# A minibinder for an isochorismatase family protein

A methionine in a target loop lies against several ring-shaped side chains of the starting binder. The target is an isochorismatase family protein from Bacteroidota, and the binder has 65 residues. All structures and binding outcomes here come from a model, and none has been measured.

Target sequence: MHKSVAPTGPEKVITKNNPNSFRETELMDYLKENNISNLVITGMMTDVCVAATTRAAMDLGFENTIISDAVTTRNRELHGKSLPANRVTETYLAGLNVLGGLYSKVESTEDFLK

Starting binder: QNSVFVQGGSEEDLEAILAEDEEEDEGLSEDEREYRREARRPFRIYRLLSKAKTPKAVLFLYFKQ

Modelled complex:
Amino acid sequence: MHKSVAPTGPEKVITKNNPNSFRETELMDYLKENNISNLVITGMMTDVCVAATTRAAMDLGFENTIISDAVTTRNRELHGKSLPANRVTETYLAGLNVLGGLYSKVESTEDFLK
Amino acid sequence: QNSVFVQGGSEEDLEAILAEDEEEDEGLSEDEREYRREARRPFRIYRLLSKAKTPKAVLFLYFKQ
């Protein structure tokens, strides 16, 4: 394993086979065992497993915060229209933040750490 | 602090994407190189947030492709 990506300290590693990180994994059991009800979400892809996991987590009773500068995705295309990755991210984060943040709050790293 | 790394796909491919070693980018399309550059920032932020003391769990999510 390349040193820059090796786990540092007590990190839980979960393997999944679906975009929804809860589906057929130990994630729910782990979070409940550790009395966690609030999730801070980072990673990729914004429009795939970030979106799927965020929505599943809300349905399961978790409160979410997505860190807006800590998610990313790929360039997309649909019906001949090219969609740059940053626009895809903006759009999905806006959609995940609707309903007064029901699915998730969306905060920058800077605001989260204040 | 509960940090959770949730990954789907090859561990070797993920290490190549997240590594700060630009040699791993050789031979890739410009689109893939840009994606890898952009993917490294979320990982750095995840590591930063993992050091903060909070009752929340900090998750890093990855799924192949």

The binder's first strand pairs with target K12 to K16. Its second runs along target N38 to M44, the methionine in question. Its first helix meets the target's N-terminus, and its second crosses target D69 to N75. Each candidate mutates the current lead, initially the starting binder, and is compared with it.

## The two strands and their flanks

The first candidate is S3Y+F63N. Binder S3 pairs through its backbone with target K12, and F63 rests on target K16 to P19 and C49. Introducing the pair is predicted to lower binding. Y3 keeps the pairing, while N63 turns toward target M44, M45, V48 and C49. Its new hydrogen bonds may not repay the loss of ring packing.

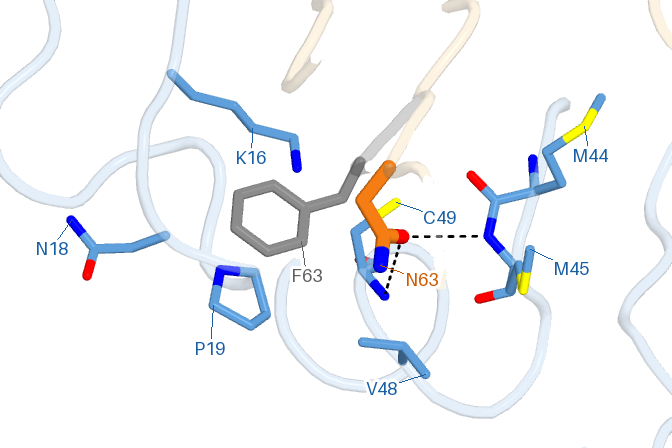
F63N near target K16, N18, P19, M44 and C49, with the old side chain gray, the new one orange and target residues blue. These views use one predicted model apiece and draw its polar contacts as dashes; only those that persist from model to model count as bonds in the text.

In L14V+A19S+K56A, binder L14 has no steady contact, A19 touches target H2, and K56 lies on target N38, V40 and F112, close to K105. Predicted affinity improves, and this becomes the current lead. V14 stays off the target, S19 only brushes it, and A56 keeps target N38. Removing a positive charge beside target K105 plausibly helps, though no mutation is isolated.

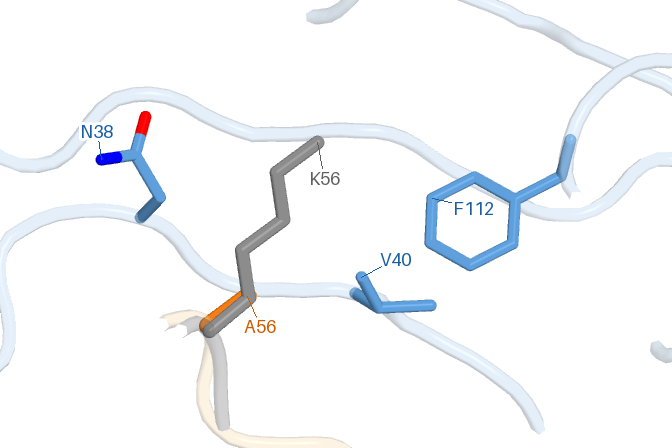
K56A beside target N38, V40 and F112.

V4K+Y46F+F63M changes binder V4, which sits on target K12, I14 and Y30; Y46, which hydrogen-bonds to target E11; and F63, on target N17 to P19 and C49. Modelled recognition is poorer. K4 keeps only target Y30, F46 lacks the bonding hydroxyl, and M63 loses target N17 and C49. Any of these losses could contribute.

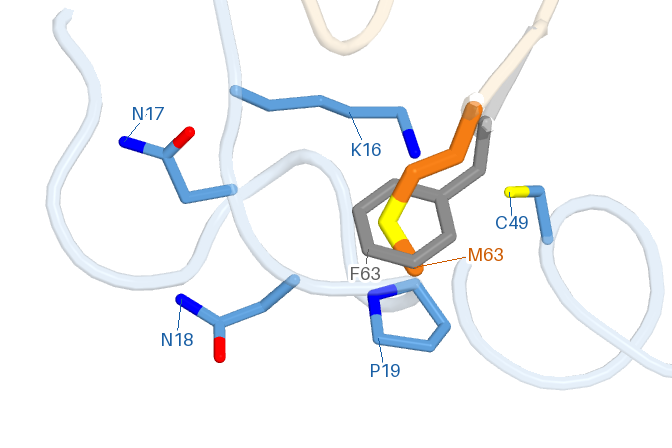
F63M beside target N17, N18, P19 and C49.

In E34H+L59Y, binder E34 grazes target N75, while L59 touches target L39 and bonds through its backbone to V40 and T42. The variant should bind far less tightly. The pose shifts, H34 has no steady partner, and Y59 lies on target Y30 without the old backbone bonds. A large, polar-tipped ring may not fit the leucine's place.

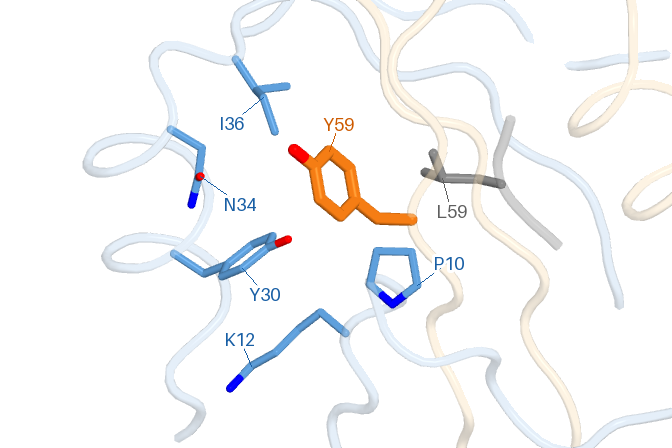
L59Y near target K12, Y30 and I36, with the old binder laid onto the new pose.

S3H+Q7T+L59F alters three strand-pairing residues: binder S3 at target K12, Q7 at target I14 and K16, and L59 at target V40 and T42. The mutations are expected to weaken binding. Their backbone bonds survive, H3 adds target P10 and E11, and F59 adds target L27 and L31. T7 loses packing on target V13, which may matter, as may crowding around F59.

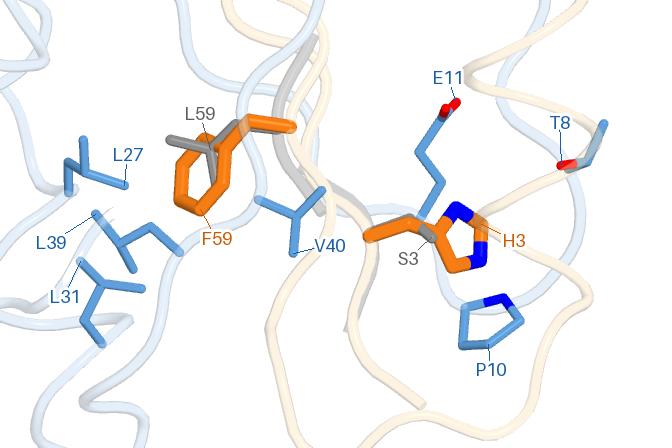
L59F and S3H with target P10, E11, L27, L31 and L39.

Y62F removes the hydroxyl from a binder ring lying on target M44. Computed affinity rises, and the candidate becomes the current lead. F62 lies on the same methionine, and elsewhere binder R47 gains target T8. A purely nonpolar ring probably suits the greasy methionine side chain better.

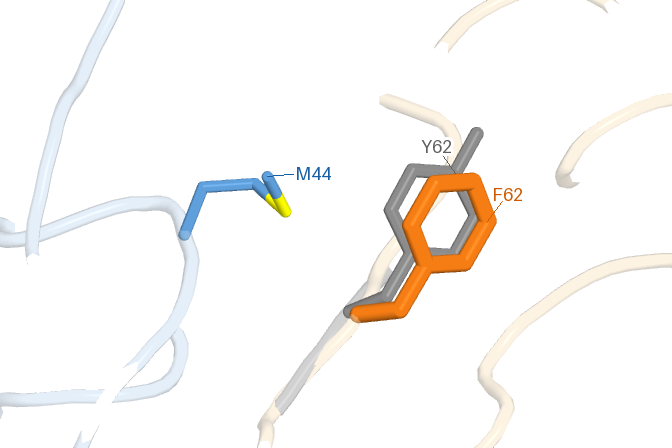
Y62F against target M44.

## The target's N-terminus and central strand

In E15R+F60L, binder E15 touches target M1 and hydrogen-bonds to the H2 backbone, while F60 covers target T42, G43 and M44. Predicted recognition declines. R15 finds no steady partner, and L60 only skims target T42 and G43. Both patches thin out, so the cost cannot be assigned to either.

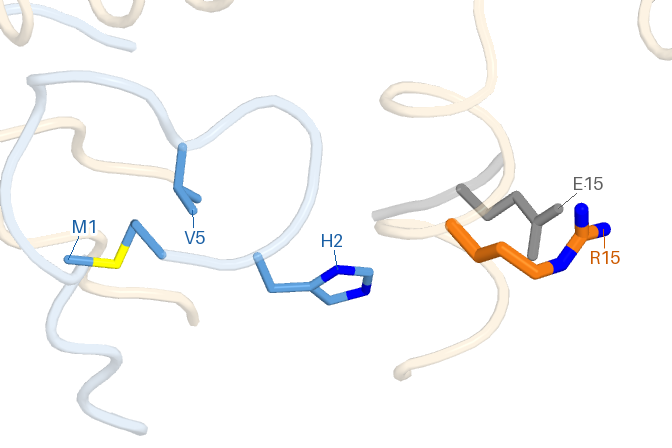
E15R near target M1, H2 and V5.

V6Y enlarges a first-strand binder residue that touches target K16 and S21. The variant should bind less tightly. Y6 keeps both partners and adds target I14, so the contacts do not explain the decline.

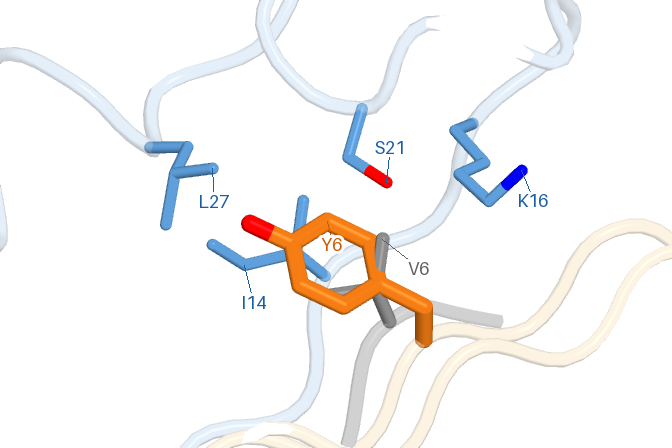
V6Y beside target I14, K16 and S21.

E15R+F43Y changes binder E15, on target M1 and H2, and second-helix F43, on target V5. Introducing them is predicted to leave binding about intact, and the current lead stays. Neither new residue holds a steady contact, suggesting that these N-terminal contacts are dispensable here.

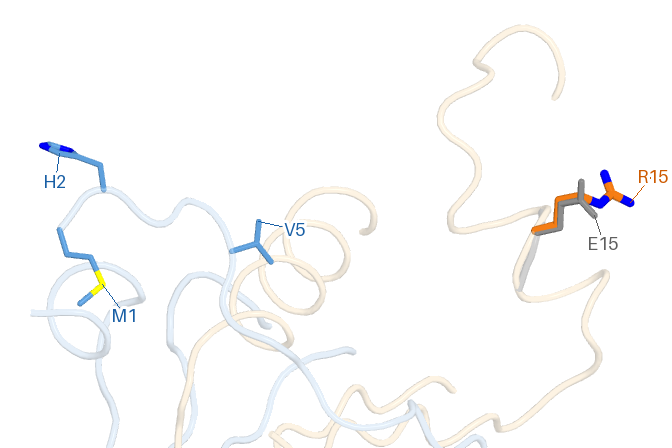
E15R with target M1, H2 and V5.

In E11D+F60L, binder E11 touches target M1, and F60 spans target T42 to M44. Predicted affinity is essentially unchanged, and neither mutation is kept. D11 loses its contact and L60 sits loosely, but binder P42 and F43 move onto target M44, perhaps compensating. E15R and F60L are thus each tolerated in other company, despite faring worse together.

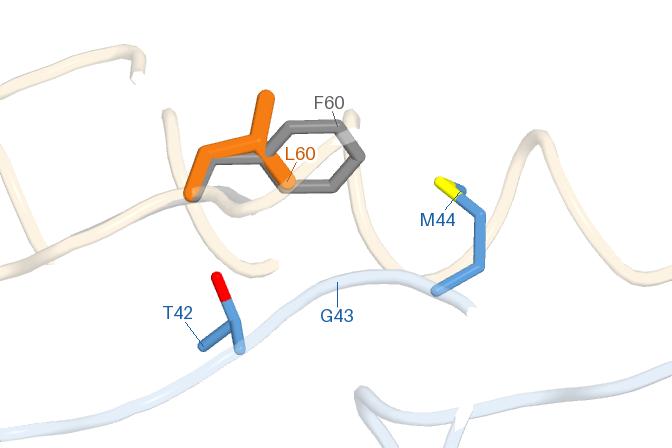
F60L over target T42, G43 and M44.

## The second helix and second strand

Y35Q+R47Y replaces binder Y35, which lies on target T73 and R74, and R47, which bonds to the target A6 backbone, touches T8 and forms a salt bridge with target E11. Modelled recognition is much poorer. Q35 scarcely reaches target R74, and Y47 rests on target P7. Losing both ring packing and a charge pair probably loosens the helix's hold.

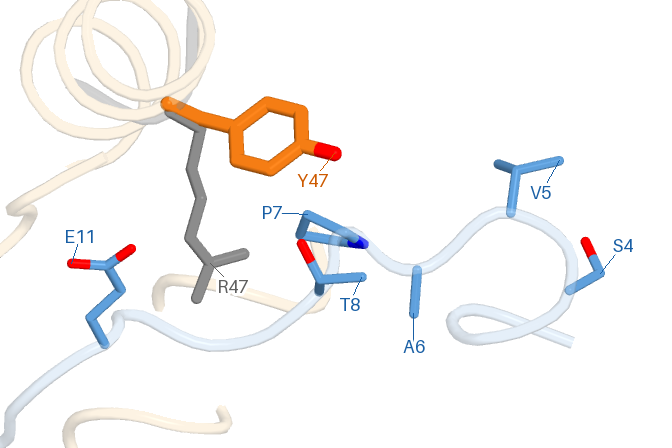
R47Y near target A6, P7, T8 and E11.

In E38Y+L59W, binder E38 brushes target T72, and L59 sits against target L39. The variant should bind far more weakly. Y38 settles on target T72, while W59 keeps its backbone bonds and adds target L27 and L31. Every aromatic tried at 59 accompanies a decline, suggesting limited room, although each comes with other mutations.

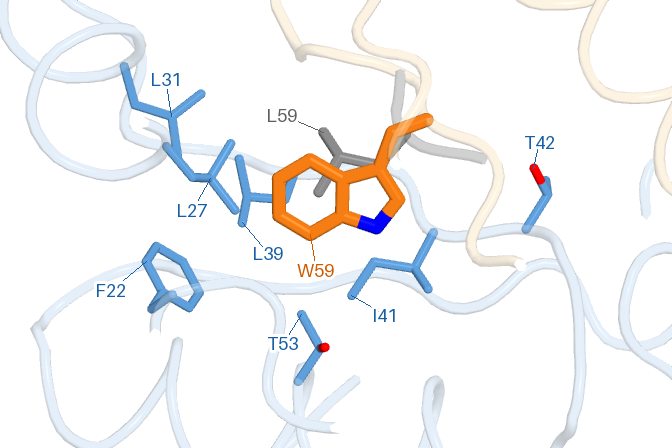
L59W among target L27, L31, L39 and I41.

D31E lengthens a binder acid that only just reaches target N75. The mutation is expected to leave binding about the same and is not adopted. E31 hydrogen-bonds to target N75, but a bond probably exposed to water may be worth little.

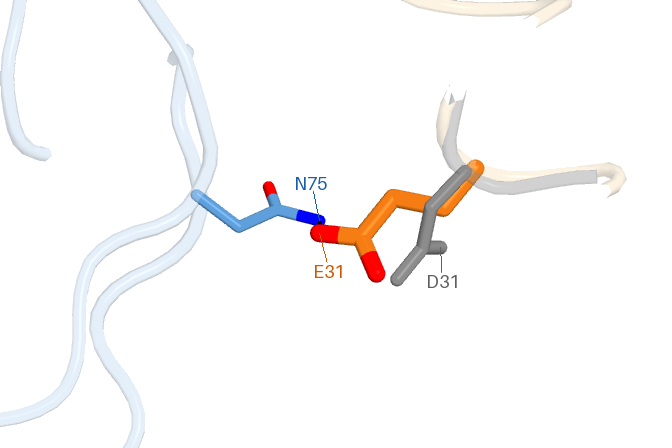
D31E beside target N75.

In S19E+F62Q, binder S19 skims target H2, S4 and V5, and F62 lies on target M44. Computed affinity falls. E19 has no steady contact, while Q62 still touches the methionine. A polar amide is likely a poorer partner for it, consistent with Y62F, though S19E may share the cost.

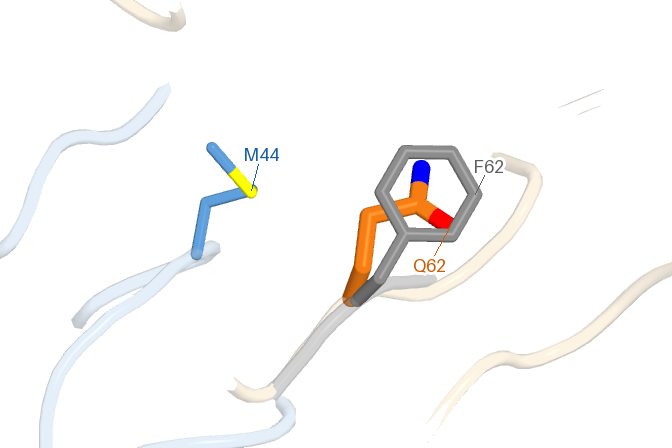
F62Q against target M44.

F43E+F60V removes two binder rings, F43 on target V5 and F60 on target T42 to M44. Predicted recognition is much poorer. E43 makes no steady contact, and V60 keeps only target T42. Valine may be too short to cover this stretch, and the new acid may be unwelcome in a nonpolar spot.

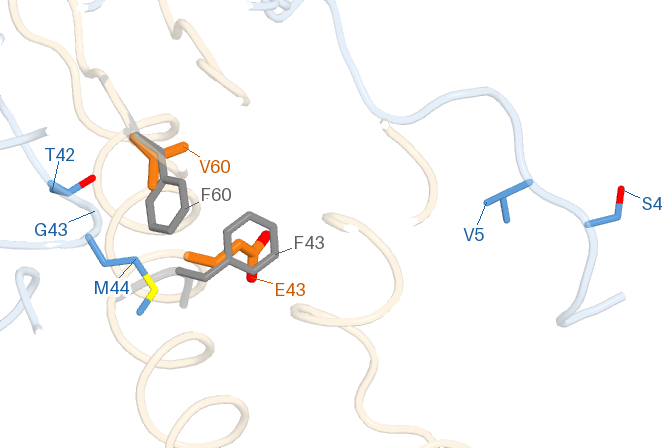
F60V and F43E with target V5, T42, G43 and M44.

In G9Y+V58F, binder G9 grazes target K16, and V58 rests on target V40. The variant should bind much less tightly. Y9 finds no steady partner, while F58 adds target F112. These contacts do not account for the drop; lost glycine flexibility or crowding at 58 are possibilities.

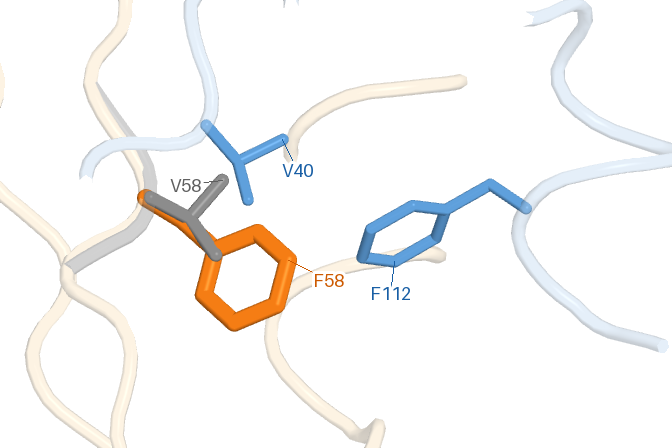
V58F beside target V40 and F112.

## The loops bordering the strands

G8W+F43Y+A56Q changes binder G8, faintly touching target K16; F43, on target V5; and A56, on target N38. Introducing all three is predicted to leave binding roughly intact, so the current lead stands. W8 spreads over target K16 to P19 and C49, Y43 bonds to the target V5 backbone, and Q56 adds target V40. The tryptophan may merely compete for surface that binder F63 already uses.

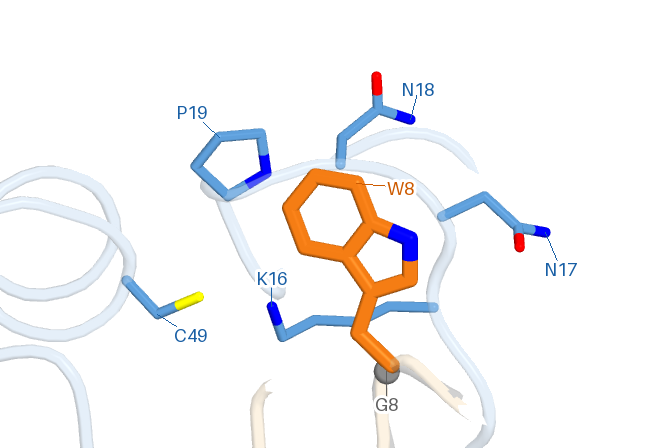
G8W against target K16, N17, N18, P19 and C49.

In D31E+P42A, binder D31 brushes target N75, and P42 touches target A70, V71 and T72. Predicted affinity improves, and both mutations enter the current lead. E31 bonds to target N75, A42 keeps only target A70, and binder E38 settles on target T72. Since D31E alone is neutral, the gain points to P42A, at least alongside E31. Alanine restores a backbone NH and may relax the helix.

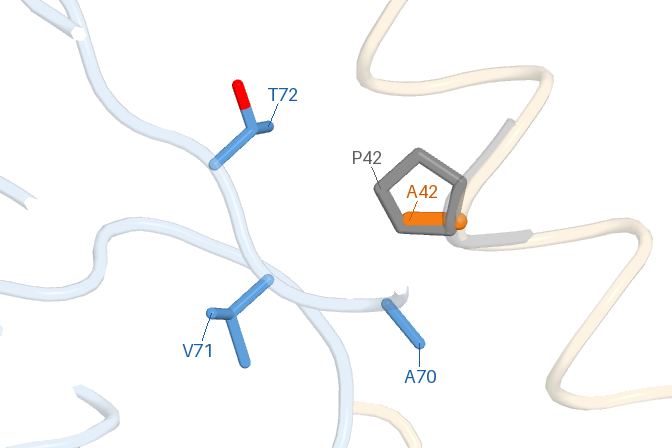
P42A beside target A70, V71 and T72.

In E20A+F60Q, binder E20 touches target S4 and bonds to it through the backbone, while F60 covers target T42 to M44. Modelled recognition is far poorer. A20 loses contact, and the pose shifts so that Q60 pairs with target K12 and I14, the first strand's former partners. A polar residue at 60 may fail to keep the second strand in place.

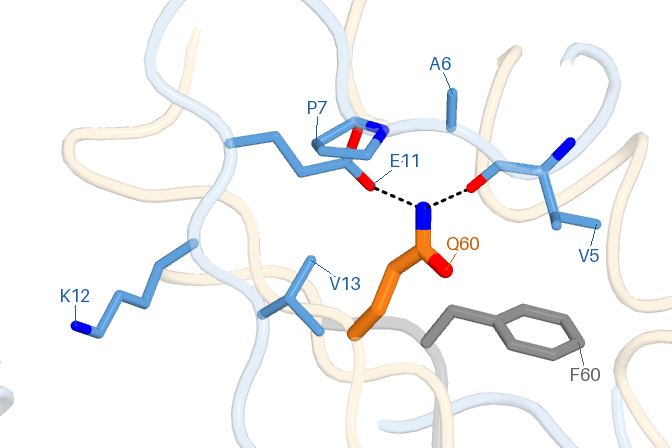
F60Q near target V5, E11, K12 and V13, with the old binder laid onto the new pose.

## The whole interface

The best design overall carries L14V+A19S+K56A+Y62F+D31E+P42A. It is predicted to bind far better than the starting binder, and its modelled interface is confident.

Final binder: QNSVFVQGGSEEDVEAILSEDEEEDEGLSEEEREYRREARRAFRIYRLLSKAKTPAAVLFLFFKQ

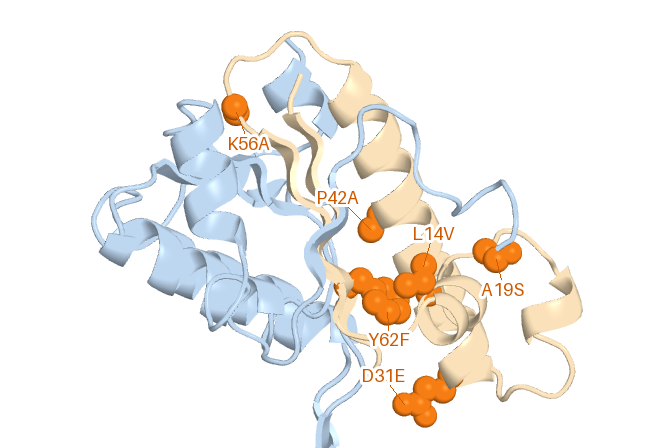
The final complex, with the target pale blue, the binder pale orange and side chains that differ from the start as orange spheres.

The predictions favor two paired strands, with binder 3, 5 and 7 along target K12 to K16, and binder 57, 59 and 61 along target N38 to M44. The second strand carries a nonpolar run: V58, L59, F60, L61 against target I41, C49, V50 and T53, F62 on target M44, and F63 on target P19 and C49. The clearest isolated preference is phenylalanine over tyrosine at 62. Leucine is sometimes tolerated at 60, whereas valine and glutamine appear only in much poorer candidates.

On the second helix, the favored design has alanine at 42, an aromatic at 35 against target T73 and R74, and Y46 and R47 as polar partners for target E11. Binder I45 and L49, never varied, provide nonpolar contact around target A70, I67 and F112. An uncharged residue seems suitable at 56, near target K105.

The predictions argue against tyrosine at 6 and, less directly, against aromatics at 58 or 59 and polar residues at 60, 62 or 63. Added bulk repeatedly gains contacts without improving predicted binding, while the improving candidates mostly trim side chains and preserve the strand pairing.